# Fitting a nanobody to an ArsR family regulator

How can one binder cover an oily patch and also satisfy the charged groups beside it? That is the problem posed by this site on an ArsR family transcriptional regulator, where helices present methionine, leucine and phenylalanine next to acidic and basic side chains. Burying the oily groups is generally favorable, while burying a charge is costly unless it finds a partner.

Target sequence: MSYADELREHARIAILRMLEDAPRYTSNVSMMTDLLQTFGIGYTRDQVSGEVTWLKEQGLVTIEHMAGFLVVTATVRGVEVARGVVTYPGVQRPRPGA

Starting nanobody (VHH): QVQLQESGGGLVQPGGSLRLSCAASGFTLSDYFMSWVRQAPGEGREWVSVIFPKSGATYYVDSVKGRFTIARDNVKNTLYLLMDSLKSDDTAVYYCAKLDLGSVYGDRIYWGQGTQVTVSS

Backbone model:
């Protein structure tokens, strides 16, 4: 697995973890982009949008466009992955070393 | 109304320690993502650390891992940044930030006024 693949998988679990802890399991791409810096992930907004889109395609989040923001909500399945109840290919296992 | 008041900054020698405090009022600190953000002269803002409301999970930018600790005291409604092994690169104004991730009308970030940390020999 490449470094880029590892970083994407880390970004995906970080996003799901933020959503799991957020009110109504919801945030937006702009805020998550800022907070990913504290995970060692210096992604641009477009890169975060790409990962959110991938997560949506997997049924782990939903996306809504509101007032110029990409609003992201974790699904029940996304929350289960964030908590480590279920493992998911392409998402790093939650919190083993971060 | 939301208020964040940072304190505890100052001048310290390399290798030294400081504890920054952020007294919060107008909201319950443990209900929100809370962060420390720093800005050095001529540079952009760097998100240093975050503490999650529900889980209490903490995360740090790589440059401070192992040296800084974010913590909260829910009785005093106060956020802390415990800074050890300080380096000249840590010189910055440090801001406490309240993050309202759950707003469907866009994110709101409430900032304190900042406290200066200067690390020099």

All structures and binding outcomes here come from computation, not from measurement. Each step is compared with the working design, the best variant so far. Mutations are always in the binder, and numbering runs sequentially along each chain rather than following an antibody scheme.

## The CDR2 and CDR3 loops

Q: Does p.Ser55Lys leave the binder's affinity intact?

A: No, predicted affinity drops sharply. In CDR2, Ser55 hydrogen-bonds to target Asp21 through both its backbone and its side chain. Lysine might seem a natural partner for aspartate, but the variant has no reliable bound structure. A short hydroxyl probably fits here better than a long, charged chain.

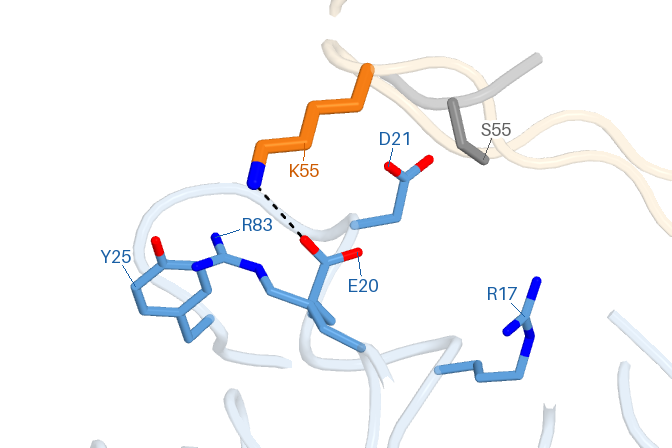
The p.Ser55Lys site, with the old side chain in gray, the new one in orange, and target residues including Glu20 and Asp21 in blue. Only one of the repeated predictions is pictured each time, with dashes for its possible hydrogen bonds; the text follows the consensus of the predictions, so the two can differ.

Q: Is p.Leu101Met a gain-of-affinity mutation?

A: Yes, predicted affinity improves greatly, and this becomes the working design. In CDR3, Leu101 rests against target Ser27 and Met31. Methionine keeps both and also reaches target Leu35, suggesting that a flexible, unbranched chain settles further into the oily patch. The gain comes despite a lost hydrogen bond from binder Asp107 to the backbone of target Met31.

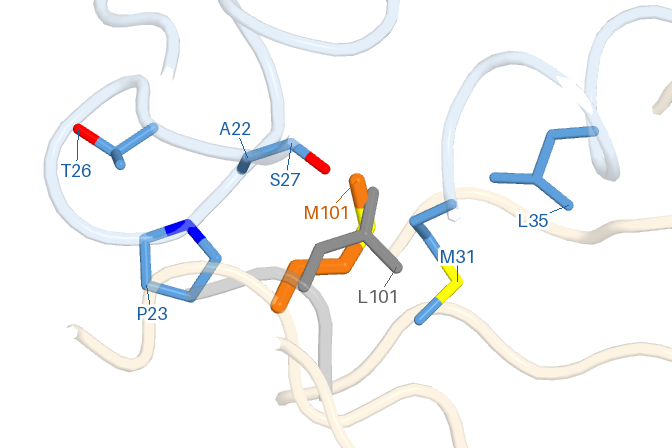
The p.Leu101Met site with target Ser27, Met31 and Leu35.

Q: Claim: the p.Gly102Ser variant binds better than the working design. Agree or disagree?

A: Disagree; predicted binding is about equal, so glycine stays. This CDR3 residue only grazes target Arg24, Thr26 and Ser27, and serine merely brushes Thr26. The added hydroxyl finds no steady partner.

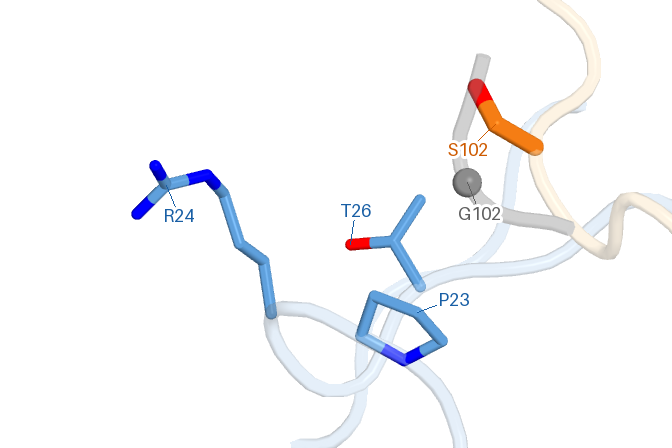
The p.Gly102Ser site with target Pro23, Arg24 and Thr26.

Q: I'm deciding whether to order p.Pro53Ala/p.Tyr105Ser. Does it bind better or worse than the working design?

A: Better; predicted binding improves, and both mutations are carried forward. Pro53 in CDR2 leans on target Asp21, whereas alanine makes a backbone hydrogen bond to it, plausibly through the NH that proline lacks. Position 105 in CDR3 only skims target Phe69 with either side chain. The new bond is an appealing explanation, but neither mutation is tested alone.

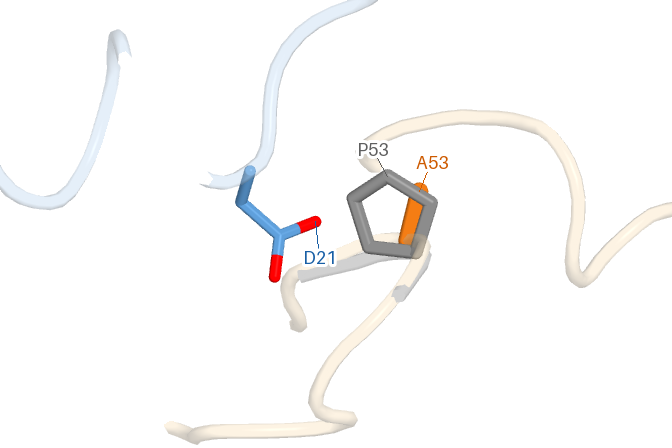
The p.Pro53Ala site with target Asp21.

## The aromatic center and neighboring CDR3 positions

Q: Does p.Phe33Trp/p.Met101Ile leave affinity intact?

A: No, computed affinity falls steeply. Phe33 in CDR1 sits against target Met18, Asp21 and Ala22. Tryptophan trades Ala22 for Leu35 and hydrogen-bonds to Asp21, while isoleucine at 101 gives up packing against target Ser27 and Leu35. Binder Trp47 and Phe52 also lose target Gln37 and Arg17, respectively. The larger ring, the branched chain or both may disturb the fit.

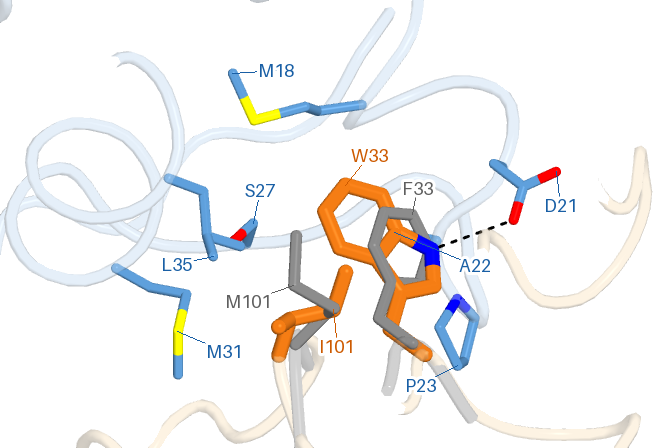
The p.Phe33Trp/p.Met101Ile sites with target Met18, Asp21, Ala22, Met31 and Leu35.

Q: Does p.Phe33Ser/p.Gly106Lys/p.Ile109Arg bring a gain in affinity?

A: No, it greatly reduces predicted affinity, and no dependable complex emerges. The mutations remove the Phe33 ring and put a charge where Ile109 of CDR3 meets target Met31. Gly106 has only glancing contact with target Asn28 and Phe69. Lost hydrophobic packing is a likely cause, though the effects cannot be separated.

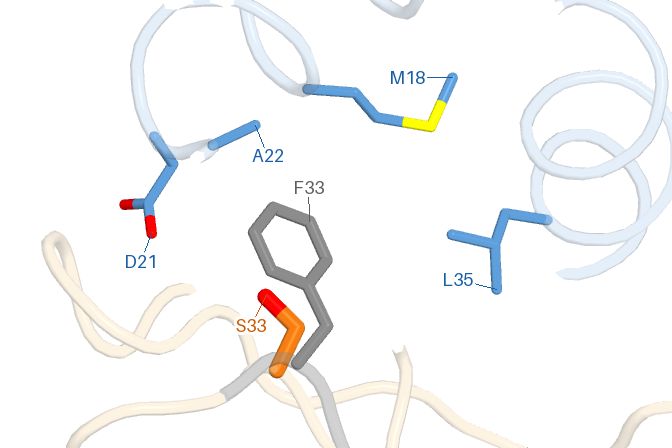
The p.Phe33Ser mutation laid onto the earlier design's pose, with target Met18, Asp21, Ala22 and Leu35.

Q: Claim: p.Asp100Glu/p.Gly102Val makes a better binder than the working design. Agree or disagree?

A: Disagree; modelled binding is about equal, and neither mutation is kept. Either acid at 100 hardly reaches target Met31. In the current working design, Gly102 makes a backbone hydrogen bond to target Arg24, which valine exchanges for packing against target Pro23 and Thr26. The trade may simply even out.

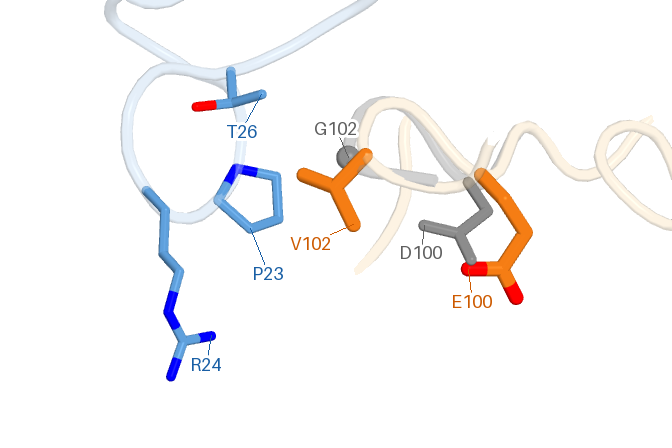
The p.Asp100Glu/p.Gly102Val sites with target Pro23, Arg24 and Thr26.

Q: If I order p.Phe33Val, should I expect better or worse binding than with the working design?

A: Worse; predicted binding drops a long way. Valine loses the ring's packing against target Met18, Asp21 and Ala22, and only grazes Asp21 and Leu35. Binder Phe52 also loses target Arg17, and a new backbone hydrogen bond from binder Ser103 to target Asn28 does not compensate. Position 33 seems to need size and shape as well as hydrophobicity.

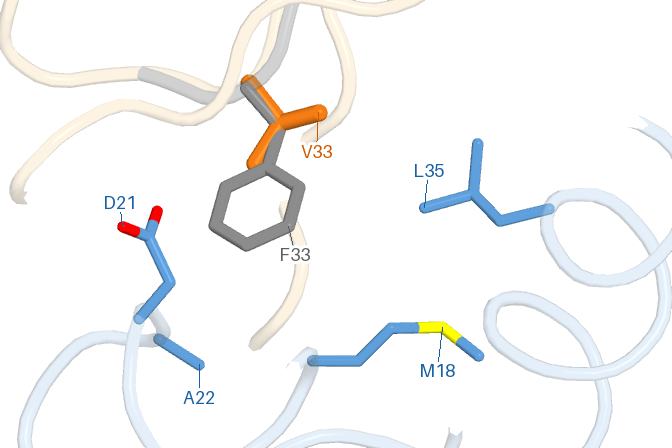
The p.Phe33Val site with target Met18, Asp21, Ala22 and Leu35.

Q: Does affinity survive p.Phe52Tyr?

A: No, predicted affinity drops heavily. Phe52 in CDR2 nestles among target Arg17, Met18, Asp21 and Phe39, but tyrosine keeps only Met18 and Asp21. Target Thr38 also loses its packing with binder Tyr59 and its backbone hydrogen bond with binder Tyr60. New contacts from binder Phe33 and Ser103 do not rescue the variant. There may be no room for the hydroxyl unless the binder shifts.

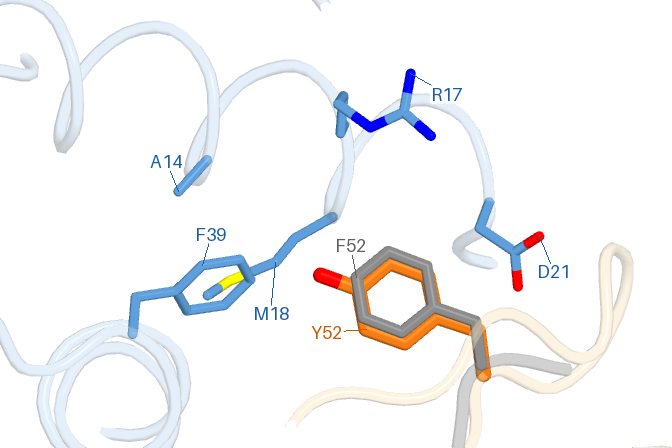
The p.Phe52Tyr site with target Ala14, Arg17, Met18, Asp21 and Phe39.

Q: Is p.Phe33Trp/p.Gly102Asn/p.Gly106Asp a gain-of-affinity combination?

A: No, computed affinity is much lower. Trp33 again hydrogen-bonds to target Asp21, and Asn102 bonds to target Pro23, Arg24 and Thr26, while Asp106 has no lasting contact. The added bonds do not explain the decline. Both tryptophan variants lose the contact between position 33 and target Ala22 and that between binder Phe52 and target Arg17, which casts suspicion on the bulky ring without isolating it.

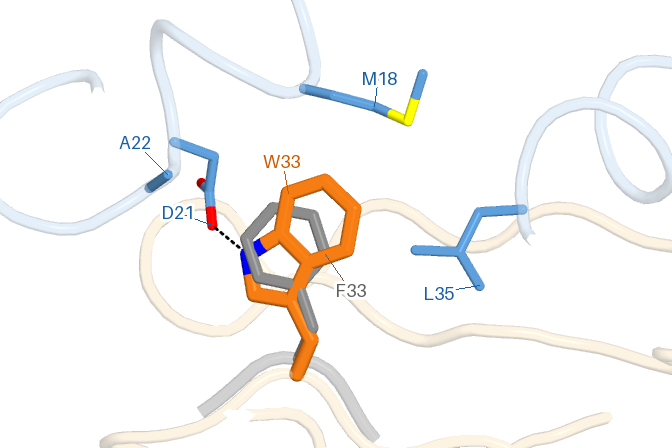
The p.Phe33Trp site with target Met18, Asp21, Ala22 and Leu35.

Q: Claim: p.Phe33Met/p.Ala53His improves on the working design. Agree or disagree?

A: Disagree; it is predicted to bind far worse. Met33 retains only target Asp21 from the ring's partners. His53 adds packing and a hydrogen bond to that aspartate, but binder Ser55 loses its backbone bond there. Binder Trp47 and Val50 also lose target Gln37 and Leu35, respectively. The missing ring, crowding by histidine or both could be responsible.

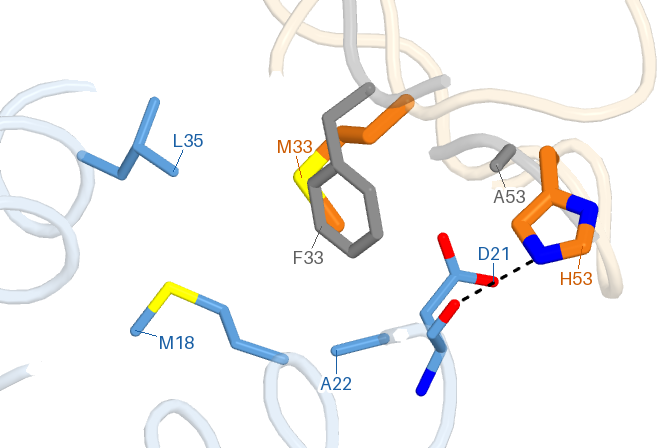
The p.Phe33Met/p.Ala53His sites with target Met18, Asp21, Ala22 and Leu35.

## CDR2 along the target helices

Q: Before I order p.Val50Lys/p.Ser55Tyr, does it bind better or worse than the working design?

A: Worse; predicted binding drops severely, with no convincing placement on the target. Val50 normally meets target Leu35 and Thr38, where lysine would probably bury a charge. Tyrosine replaces the small serine that bonds to target Asp21, so either mutation could do harm.

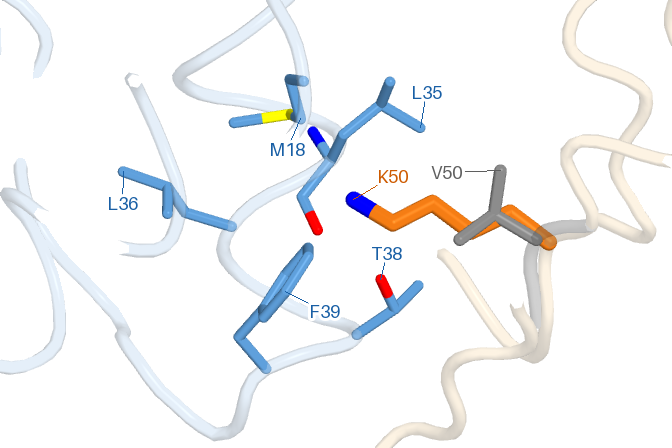
The p.Val50Lys mutation laid onto the earlier design's pose, with target Met18, Leu35, Thr38 and Phe39.

Q: Does p.Ser55Val/p.Thr58Asp/p.Ile109Ala leave affinity intact?

A: No, modelled affinity plunges, and the bound arrangement is uncertain. Valine lacks the hydroxyl that Ser55 offers target Asp21, and alanine shortens the side chain that meets target Met31. Thr58 has no stable target contact to lose. Every variant replacing Ser55 fares badly, although only the lysine is tested alone.

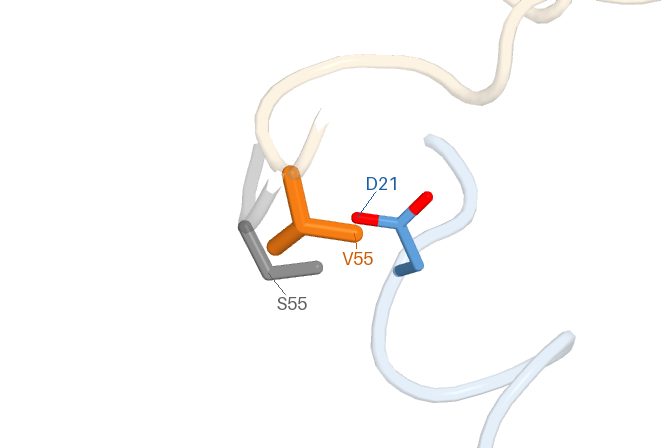
The p.Ser55Val site with target Asp21.

Q: Is p.Tyr59Gly a gain-of-affinity mutation?

A: No, it sharply reduces predicted affinity. In the working design, Tyr59 lays its ring against target Thr38 and Phe39 and hydrogen-bonds to target Arg17, serving both kinds of chemistry at this site. Glycine removes that side chain and may also loosen the backbone. No trustworthy bound structure results.

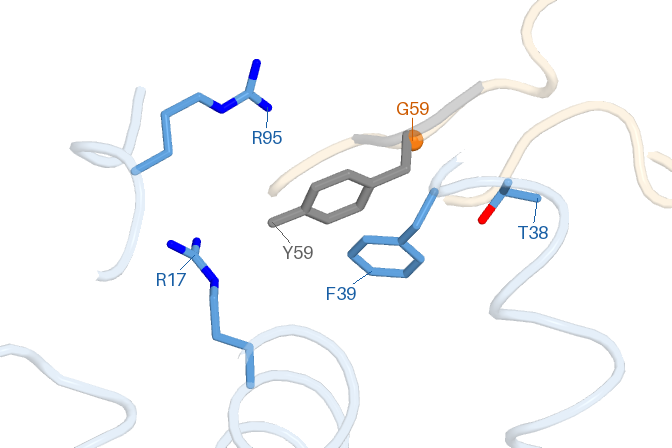
The p.Tyr59Gly mutation laid onto the earlier design's pose, with target Arg17, Thr38 and Phe39.

## The polar rim

Q: Claim: the p.Ser103Arg variant binds better than the working design. Agree or disagree?

A: Disagree; predicted binding is about equal, so arginine is not kept. Ser103 in CDR3 lightly brushes target Asn28 and Phe69, and arginine only skims Asn28. The extra length and charge probably remain in solvent.

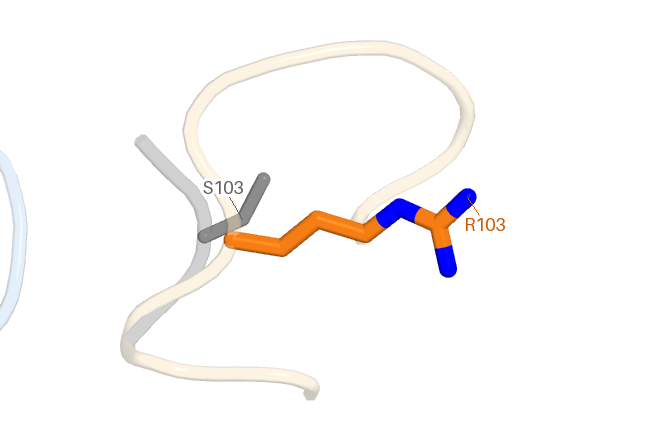
The p.Ser103Arg site, with no target residue close enough to be drawn.

Q: I'm considering ordering p.Lys54Arg/p.Ser103Gly/p.Arg108Ser. Does it bind better or worse than the working design?

A: Better; predicted binding improves, and all three mutations are kept. In the working design, Lys54 of CDR2 hydrogen-bonds to the backbone of target Glu20 and lies against Asp21. Arginine forms salt bridges with both acids and keeps the backbone bond to Asp21.

In CDR3, Gly103 and Met101 gain backbone hydrogen bonds to target Asn28, and Val104 settles against target Phe69, perhaps because glycine lets the loop bend closer. Position 108 scarcely meets target Met31 before or after. Either loop, or both, could supply the improvement.

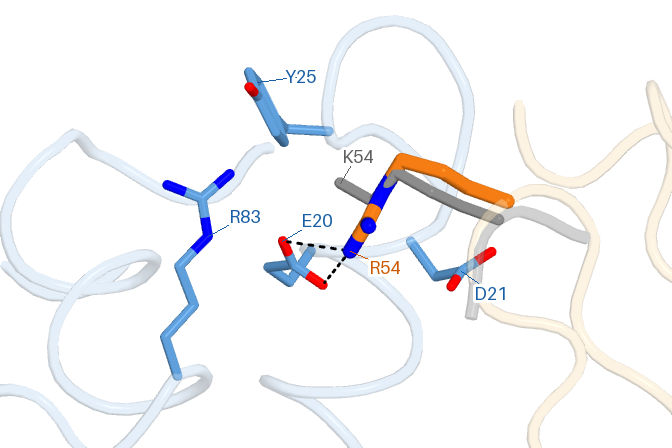
The p.Lys54Arg site with target Glu20, Asp21, Tyr25 and Arg83.

## The whole interface

The best design overall carries p.Pro53Ala/p.Lys54Arg/p.Leu101Met/p.Ser103Gly/p.Tyr105Ser/p.Arg108Ser. It is predicted to bind far better than the start, with a confidently modelled interface.

Final sequence: QVQLQESGGGLVQPGGSLRLSCAASGFTLSDYFMSWVRQAPGEGREWVSVIFARSGATYYVDSVKGRFTIARDNVKNTLYLLMDSLKSDDTAVYYCAKLDMGGVSGDSIYWGQGTQVTVSS

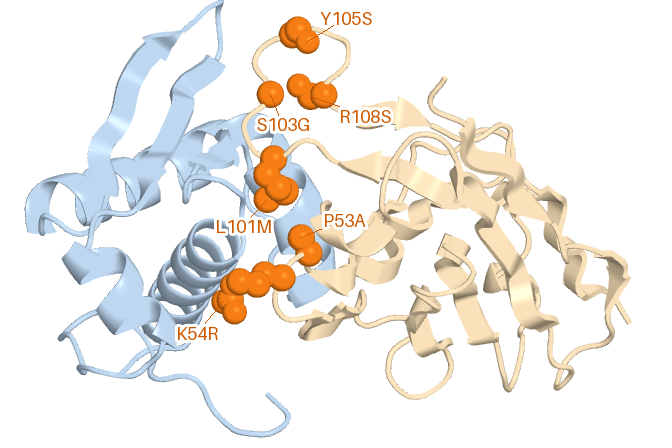
The final complex, with the target in pale blue, the binder in pale orange and side chains that differ from the start as orange spheres.

For this target, the predictions favor a closely fitted hydrophobic center. On the binder, that means phenylalanine at 33 and 52 against target Met18, tyrosine at 59 against target Thr38 and Phe39, and flexible methionine at 101 reaching target Met31 and Leu35. Binder Trp47, Val50, Leu99 and Ile109 complete the surface, though none is tested alone.

Around target Glu20 and Asp21, they favor a small hydroxyl at binder position 55. A free backbone NH at 53 and arginine at 54 also appear suitable, as does glycine at 103 beside target Asn28, but each succeeds only in the company of other mutations. The replacements tried at 100 and 102 offer no evident benefit.

The predictions argue against shrinking or enlarging the ring at 33, adding a hydroxyl at 52, replacing Ser55 or stripping away Tyr59, and more tentatively against charges at 50 and 109. Extra hydrogen bonds are not expected to make up for a disturbed aromatic fit.